# Designing a minibinder against PTS mannose transporter subunit IIA

The target was PTS mannose transporter subunit IIA from Sneathia.

Target sequence: MDKQFIVITHGKFAEGIKNSLEMLIGKQENLIAVSCYVDEKFNLEKTVKNIIEEYKDKKIVFCTDIFGGSVNNYLSSLVNDVDKFLVTGINLSLLIELVSDQENDNCNELLELSVIEARNQLKQCKKILLEESEEDF

Starting binder: GRRLIRYRRLRTERTRKGNKDIIIRINANEFDDGSVRYSASIFARSDDDDEWELVASLEADRSSLSEEGEEAALAAAKAVVARLR

Structure prediction before any mutation:
Amino acid sequence: MDKQFIVITHGKFAEGIKNSLEMLIGKQENLIAVSCYVDEKFNLEKTVKNIIEEYKDKKIVFCTDIFGGSVNNYLSSLVNDVDKFLVTGINLSLLIELVSDQENDNCNELLELSVIEARNQLKQCKKILLEESEEDF
Amino acid sequence: GRRLIRYRRLRTERTRKGNKDIIIRINANEFDDGSVRYSASIFARSDDDDEWELVASLEADRSSLSEEGEEAALAAAKAVVARLR
Repeated sequence: MDKQFIVITHGKFAEGIKNSLEMLIGKQENLIAVSCYVDEKFNLEKTVKNIIEEYKDKKIVFCTDIFGGSVNNYLSSLVNDVDKFLVTGINLSLLIELVSDQENDNCNELLELSVIEARNQLKQCKKILLEESEEDF
Repeated sequence: GRRLIRYRRLRTERTRKGNKDIIIRINANEFDDGSVRYSASIFARSDDDDEWELVASLEADRSSLSEEGEEAALAAAKAVVARLR
């Protein structure tokens, strides 16, 4: 079953991160960005229901900005182990991992491995006083 | 400094070592001067565990993207897997 990625965030963060991803790995036809609360007419429930209906024949992977925010809380009520999956704390590394490994039909595994790798890429960068390489090839 | 212009997932390989499932991922970051940073991530999951663990990460800079660089990254990752307990 094909996958549909939905990056859904407060404000235009989703648009920015989609743009950055596509600069690095090319256009993704199955990736859409949703900017929540950018005007008074925004309705989260209606927006999500429309997405679910449009992509009902796909596995939907929702990617949100902040754990415990209103977007994430609403989507948490909709997830299952079949066709609606959710990850939060989206950053560029995480989105790249999700999209680059999307041929993995086990979505729970896809999300788990992607989160692990993205967390590994999240680092405080300190001054390098000596040349470092833990494992070279 | 050089500018990152492309990311590639080059290879994902699944294998076993002892009682563990192993996933090796090979990636390349390409820069505007033609240079490449290869990386490998090695994940393991024991048969008696339901969670994956990142057990090693490797990287090396090369002057260009090549099959030789990709194969060297894979060989290095496999050498790490061979040393796992």

All structures and outcomes here came from computed predictions, not from measurements of binding.

## 1. R6F and R14Q

On the binder's first strand, R6 grazed target L24 and R14 formed a salt bridge with target E109. Under R6F and R14Q, the predicted interface became far weaker than that of the parent, the best design so far. F6 still only grazed L24, while neutral Q14 lost the bridge, a plausible but unisolated cost.

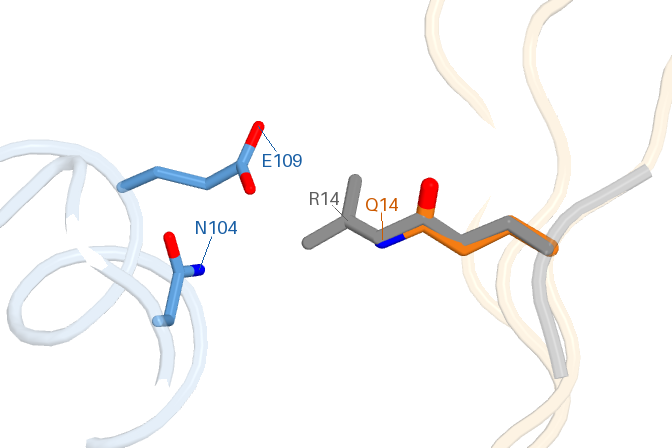
R14Q is shown near target N104 and E109, with the old side chain gray, the new one orange and target residues blue. Throughout, dashed lines are the polar contacts of just the one model drawn; a bond that most other predictions lack is treated as absent in the text.

## 2. S39R

Binder S39, on strand 3, had no lasting contact with the target. As long as S39R was included, the binder was predicted to outbind the parent, and this variant replaced it. R39 formed salt bridges with target E97 and E117 and lay against Q121, hydrogen bonding to it. The long, positive side chain probably reached acids that serine could not. Binder E59 also gained backbone hydrogen bonds with D136 in the target's tail.

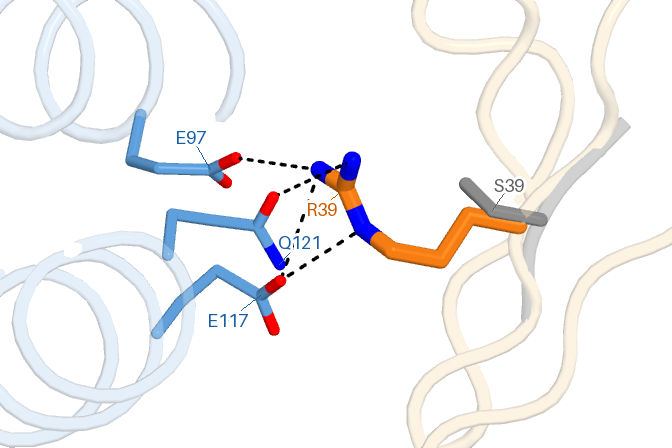
S39R is shown with target E97, E117 and Q121.

## 3. R9N and R14N

On strand 1, binder R9 paired with target E97 and D101 and touched S100, while R14 paired with target E109. Together, R9N and R14N hurt predicted binding. N9 made only a hydrogen bond to the S100 backbone, and N14 fell out of contact. Short, neutral amides seemed poor substitutes for arginines facing an acidic surface.

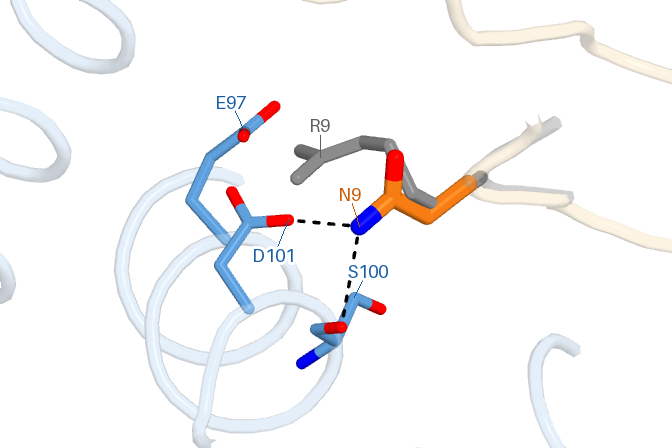
R9N is shown with target E97, S100 and D101.

## 4. D50Y and D61W

Binder D50, in a loop, brushed target E112, and D61, on strand 4, brushed target E135. Within the binder, D50Y and D61W left predicted affinity about the same, so the parent stayed. Y50 remained peripheral and W61 made a backbone hydrogen bond with E135. Neither ring appeared to find a surface to cover.

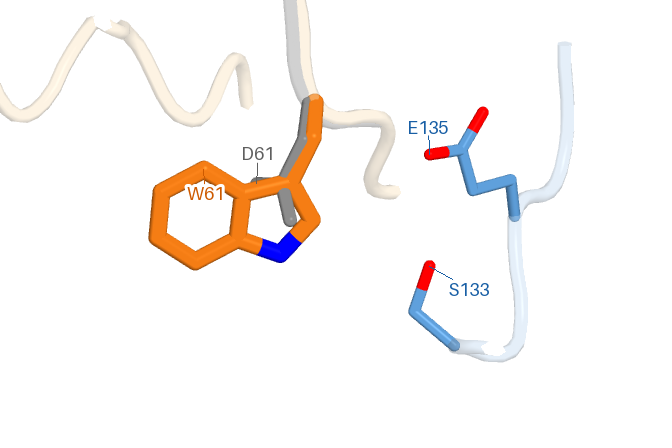
D61W is shown with target S133 and E135.

## 5. R39Y and L58N

Binder R39 engaged target E97, E117 and Q121, while L58, on strand 4, rested against target D136 and F137. The R39Y and L58N variant's predicted affinity was far lower than the parent's. Y39 only skimmed Q121, N58 lost contact, and binder E59 let go of D136. Removing both a charged anchor and a hydrophobic contact probably explained the fall.

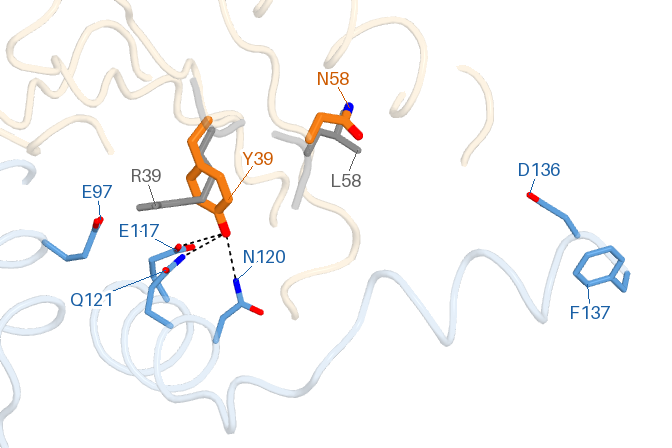
R39Y and L58N are shown with target E97, E117, N120, Q121, D136 and F137.

## 6. R14K and L58Q

Binder R14 paired with target E109, and L58 lay against target D136 and F137. With R14K and L58Q in place, the binder was predicted to underperform the parent. K14 kept the salt bridge and Q58 still touched F137, but binder positions 58 and 59 lost D136. Both polar replacements for L58 thus accompanied a looser tail, suggesting that leucine suited this site, although neither was tested alone.

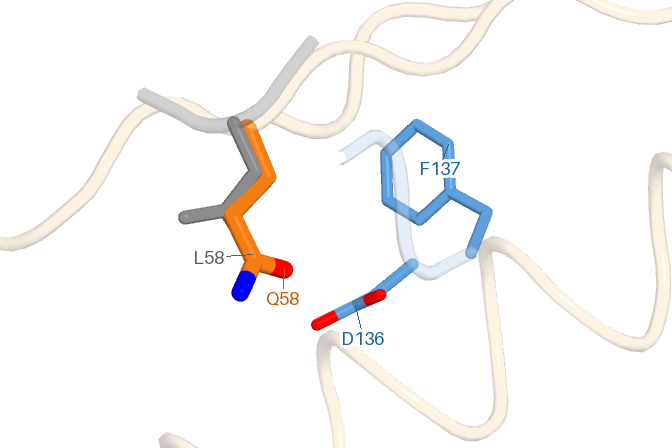
L58Q is shown with target D136 and F137.

## 7. Y7F and R25K

Binder Y7, on strand 1, made a backbone hydrogen bond with target L24, nestled against I25 and I96, and hydrogen bonded to E97. Binder R25, on strand 2, paired with target E97 and D101. Under Y7F and R25K, the modelled interface became stronger, and both were carried forward. F7 kept all but the E97 bond, while K25 paired with D101 and touched L113. The tyrosine hydroxyl seemed dispensable, but neither change could be credited separately.

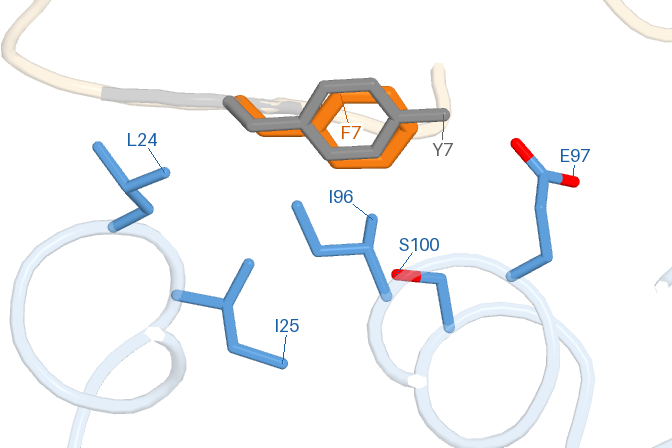
Y7F is shown with target L24, I25, I96, E97 and S100.

## 8. F7L and E59R

Binder F7 lay against target I25 and I96, and E59, on strand 4, held target D136 through backbone hydrogen bonds. As long as F7L and E59R were included, the binder was expected to trail the parent. L7 traded I25 for target L24. R59 formed salt bridges with target E131, E134 and D136, but binder Y38 lost target F137 and R39 lost its hydrogen bond to target Q121. The new charge pairs apparently did not offset the losses.

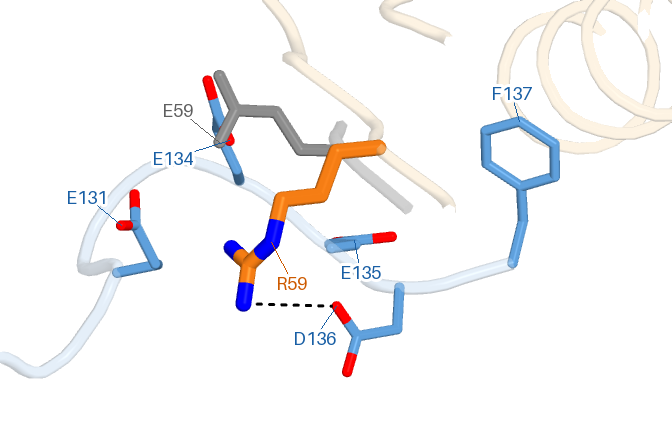
E59R is shown with target E131, E134, E135, D136 and F137.

## 9. F7M and E51S

Binder F7 covered target I25 and I96, while loop residue E51 skimmed target E112. F7M with E51S made little difference to predicted binding, and the parent was retained. M7 kept the backbone bond and leaned on target L24 and I96, while S51 remained marginal. Flexible methionine may have fitted this hydrophobic patch adequately, though E51S could have masked a cost.

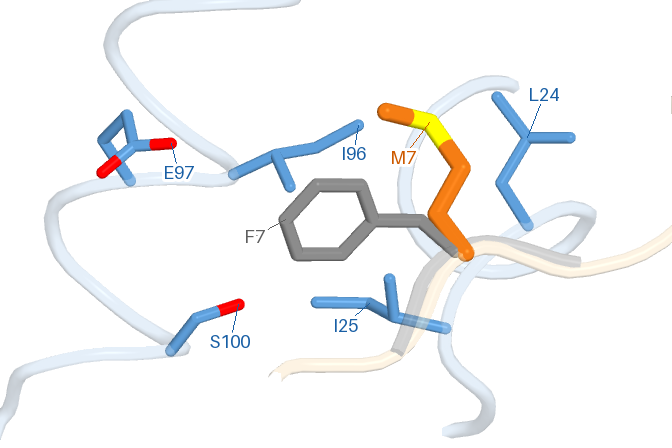
F7M is shown with target L24, I25, I96, E97 and S100.

## 10. W52V and A72Y

Binder loop residue W52 spread across target E109, E112 and L113, while A72, in the binder's helix, touched target F137. Within the binder, W52V and A72Y decreased predicted affinity. V52 reached target I116 but lost E109 and a backbone hydrogen bond with E112, and Y72 lost F137. Valine was perhaps too small for its site, or tyrosine too large.

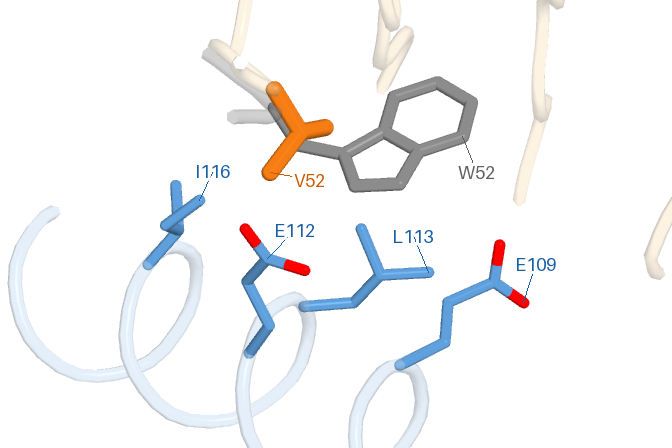
W52V is shown with target E109, E112, L113 and I116.

## 11. N27S and K78L

Neither binder N27, on strand 2, nor K78, in the helix, had a persistent target contact. The N27S and K78L variant's predicted affinity was higher, making it the new parent. S27 and L78 also made no lasting target contact, so the contacts did not explain the gain.

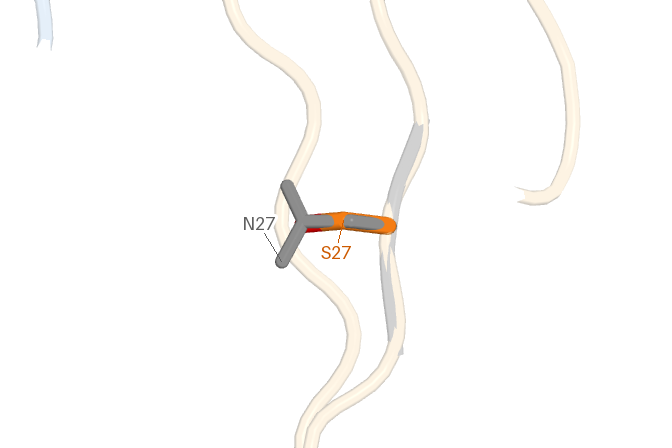
N27S is shown, with no target residue close enough to draw.

## 12. F7I and R39T

Binder F7 rested on target I25 and I96, while R39 now engaged target E117 and Q121. With F7I and R39T in place, the modelled binder underperformed the parent. I7 kept only the backbone bond to target L24, T39 lost contact, and binder E59 again released target D136. These short, branched side chains probably lacked the necessary reach.

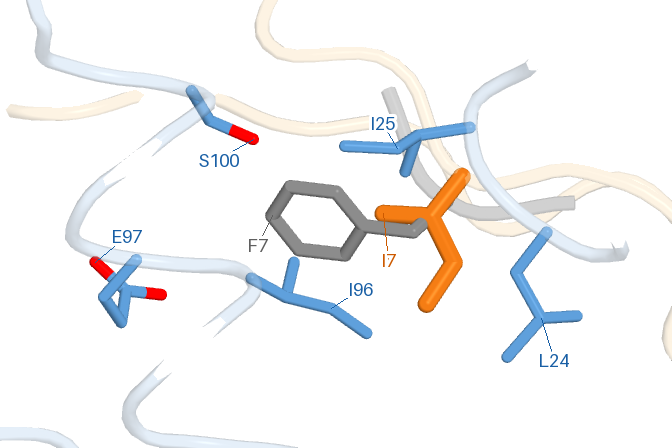
F7I is shown with target L24, I25, I96, E97 and S100.

## 13. F7W and R9S

Binder F7 touched target I25 and I96, and nearby R9 paired with target E97 and D101. Under F7W and R9S, the predicted interface weakened. W7 preserved the ring's contacts and added target S100, whereas S9 merely brushed S100. The missing salt bridges were the likelier cause, though tryptophan's effect was not isolated.

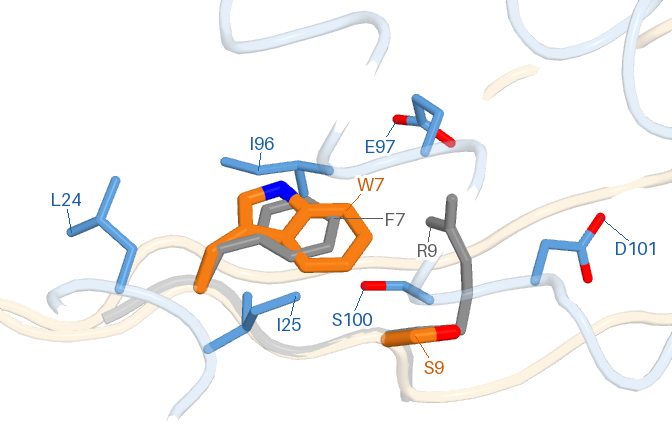
F7W and R9S are shown with target L24, I25, I96, E97, S100 and D101.

## 14. R9D and R39Q

Binder R9 formed salt bridges with target E97 and D101, and R39 with target E117. As long as R9D and R39Q were included, the binder was predicted to fall far behind the parent. D9 touched target S100 but sat near negative D101, and Q39 only grazed target E117 and Q121. Repulsion likely compounded the loss of both arginines.

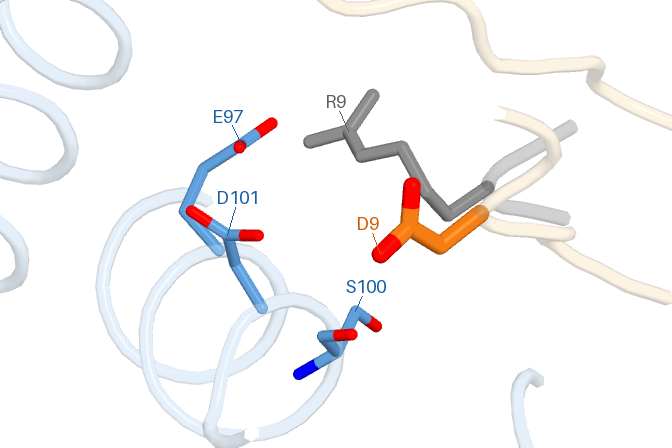
R9D is shown with target E97, S100 and D101.

## 15. S41D and F43K

On strand 3, binder S41 hydrogen bonded to target E117, and F43 covered target L113 and I116. Together, S41D and F43K badly hurt predicted binding. D41 placed a negative charge beside E117. K43 paired with E117 and still touched L113 and I116, but that bridge probably could not repay the repulsion and the loss of a ring over hydrophobic residues.

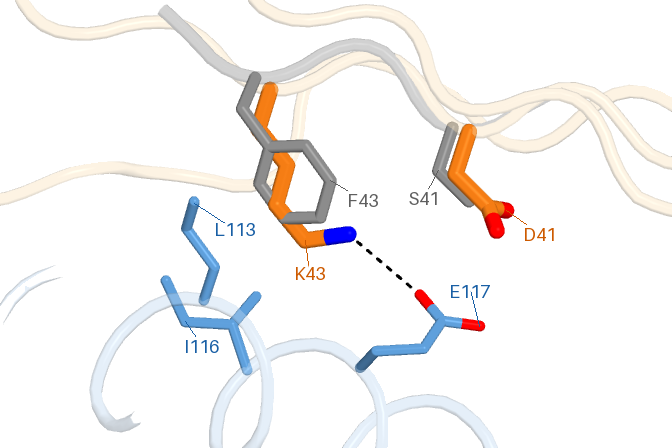
S41D and F43K are shown with target L113, I116 and E117.

## 16. F7L

Binder F7 made a backbone bond with target L24 and lay against I25 and I96. On its own, F7L decreased predicted affinity. L7 kept the bond and touched L24 and I96, but not I25. Methionine had made the same contacts without an evident penalty in step 9, so side-chain shape may have mattered more than losing I25.

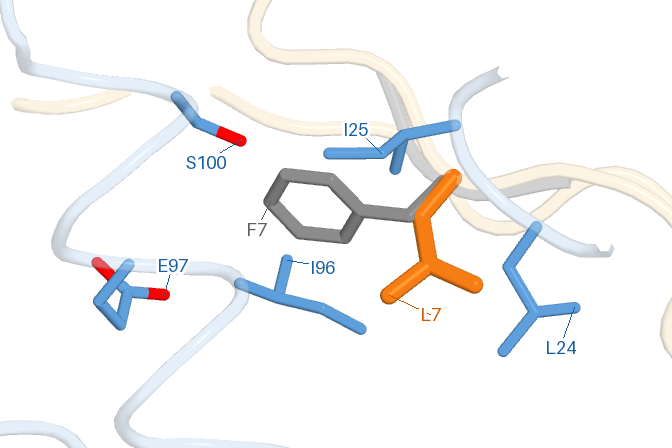
F7L is shown with target L24, I25, I96, E97 and S100.

## 17. I23V

Binder I23, on strand 2, leaned on target L113. The I23V variant's predicted affinity was about the same as the parent's, and the change was not kept. V23 maintained the contact, suggesting that isoleucine's extra carbon contributed little.

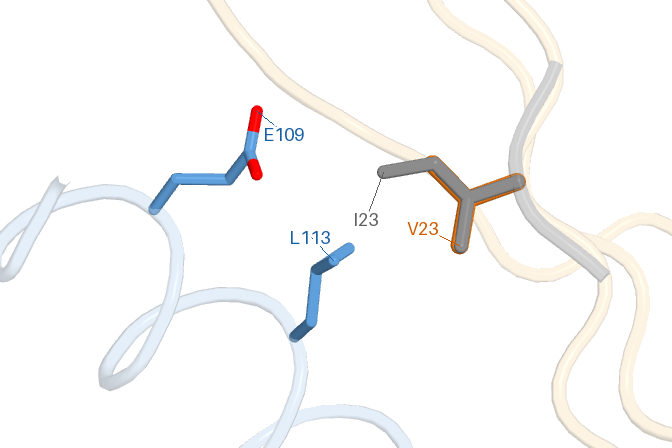
I23V is shown with target E109 and L113.

## The final design and what the target favored

The best design came from step 11 and carried Y7F, R25K, N27S, S39R and K78L. Its interface was confidently modelled, and its predicted binding was far better than the starting binder's.

Final binder: GRRLIRFRRLRTERTRKGNKDIIIKISANEFDDGSVRYRASIFARSDDDDEWELVASLEADRSSLSEEGEEAALAAALAVVARLR

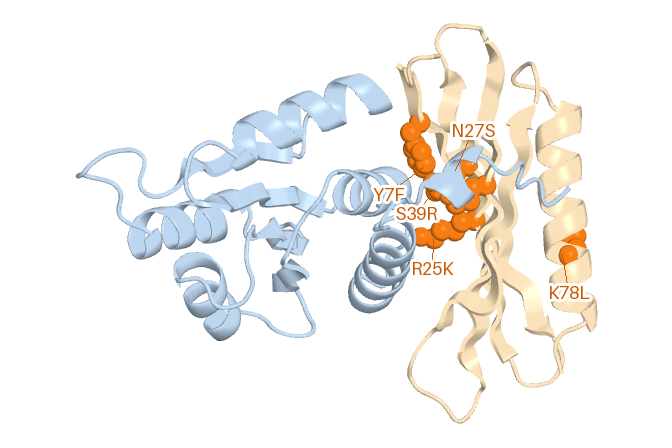
The final complex is shown with the target pale blue, the binder pale orange and the side chains that differ from the start as orange spheres.

The predictions favored positive side chains facing the target's acids. Binder R39 at target E117 and Q121 was the only gain traced to a single change. Binder R9 and K25 paired with target E97 and D101, and binder R14 with target E109.

They also favored hydrophobic cover: binder F7 over target I25 and I96, F43 over L113 and I116, and W52 beside L113. At binder position 7, phenylalanine beat leucine and methionine seemed tolerable, while isoleucine or valine served at 23. Target F137 was surrounded by binder Y38, L58, R62 and alanines 60, 72, 73 and 76, with binder E59 holding the neighboring D136 backbone.

Mostly through paired changes, the predictions argued against acids at binder positions 9 and 41, neutral replacements for its interface arginines, polar residues at 43 and 58, and shrinking 52 while enlarging 72. They did not reward extra salt bridges that came with the loss of established contacts.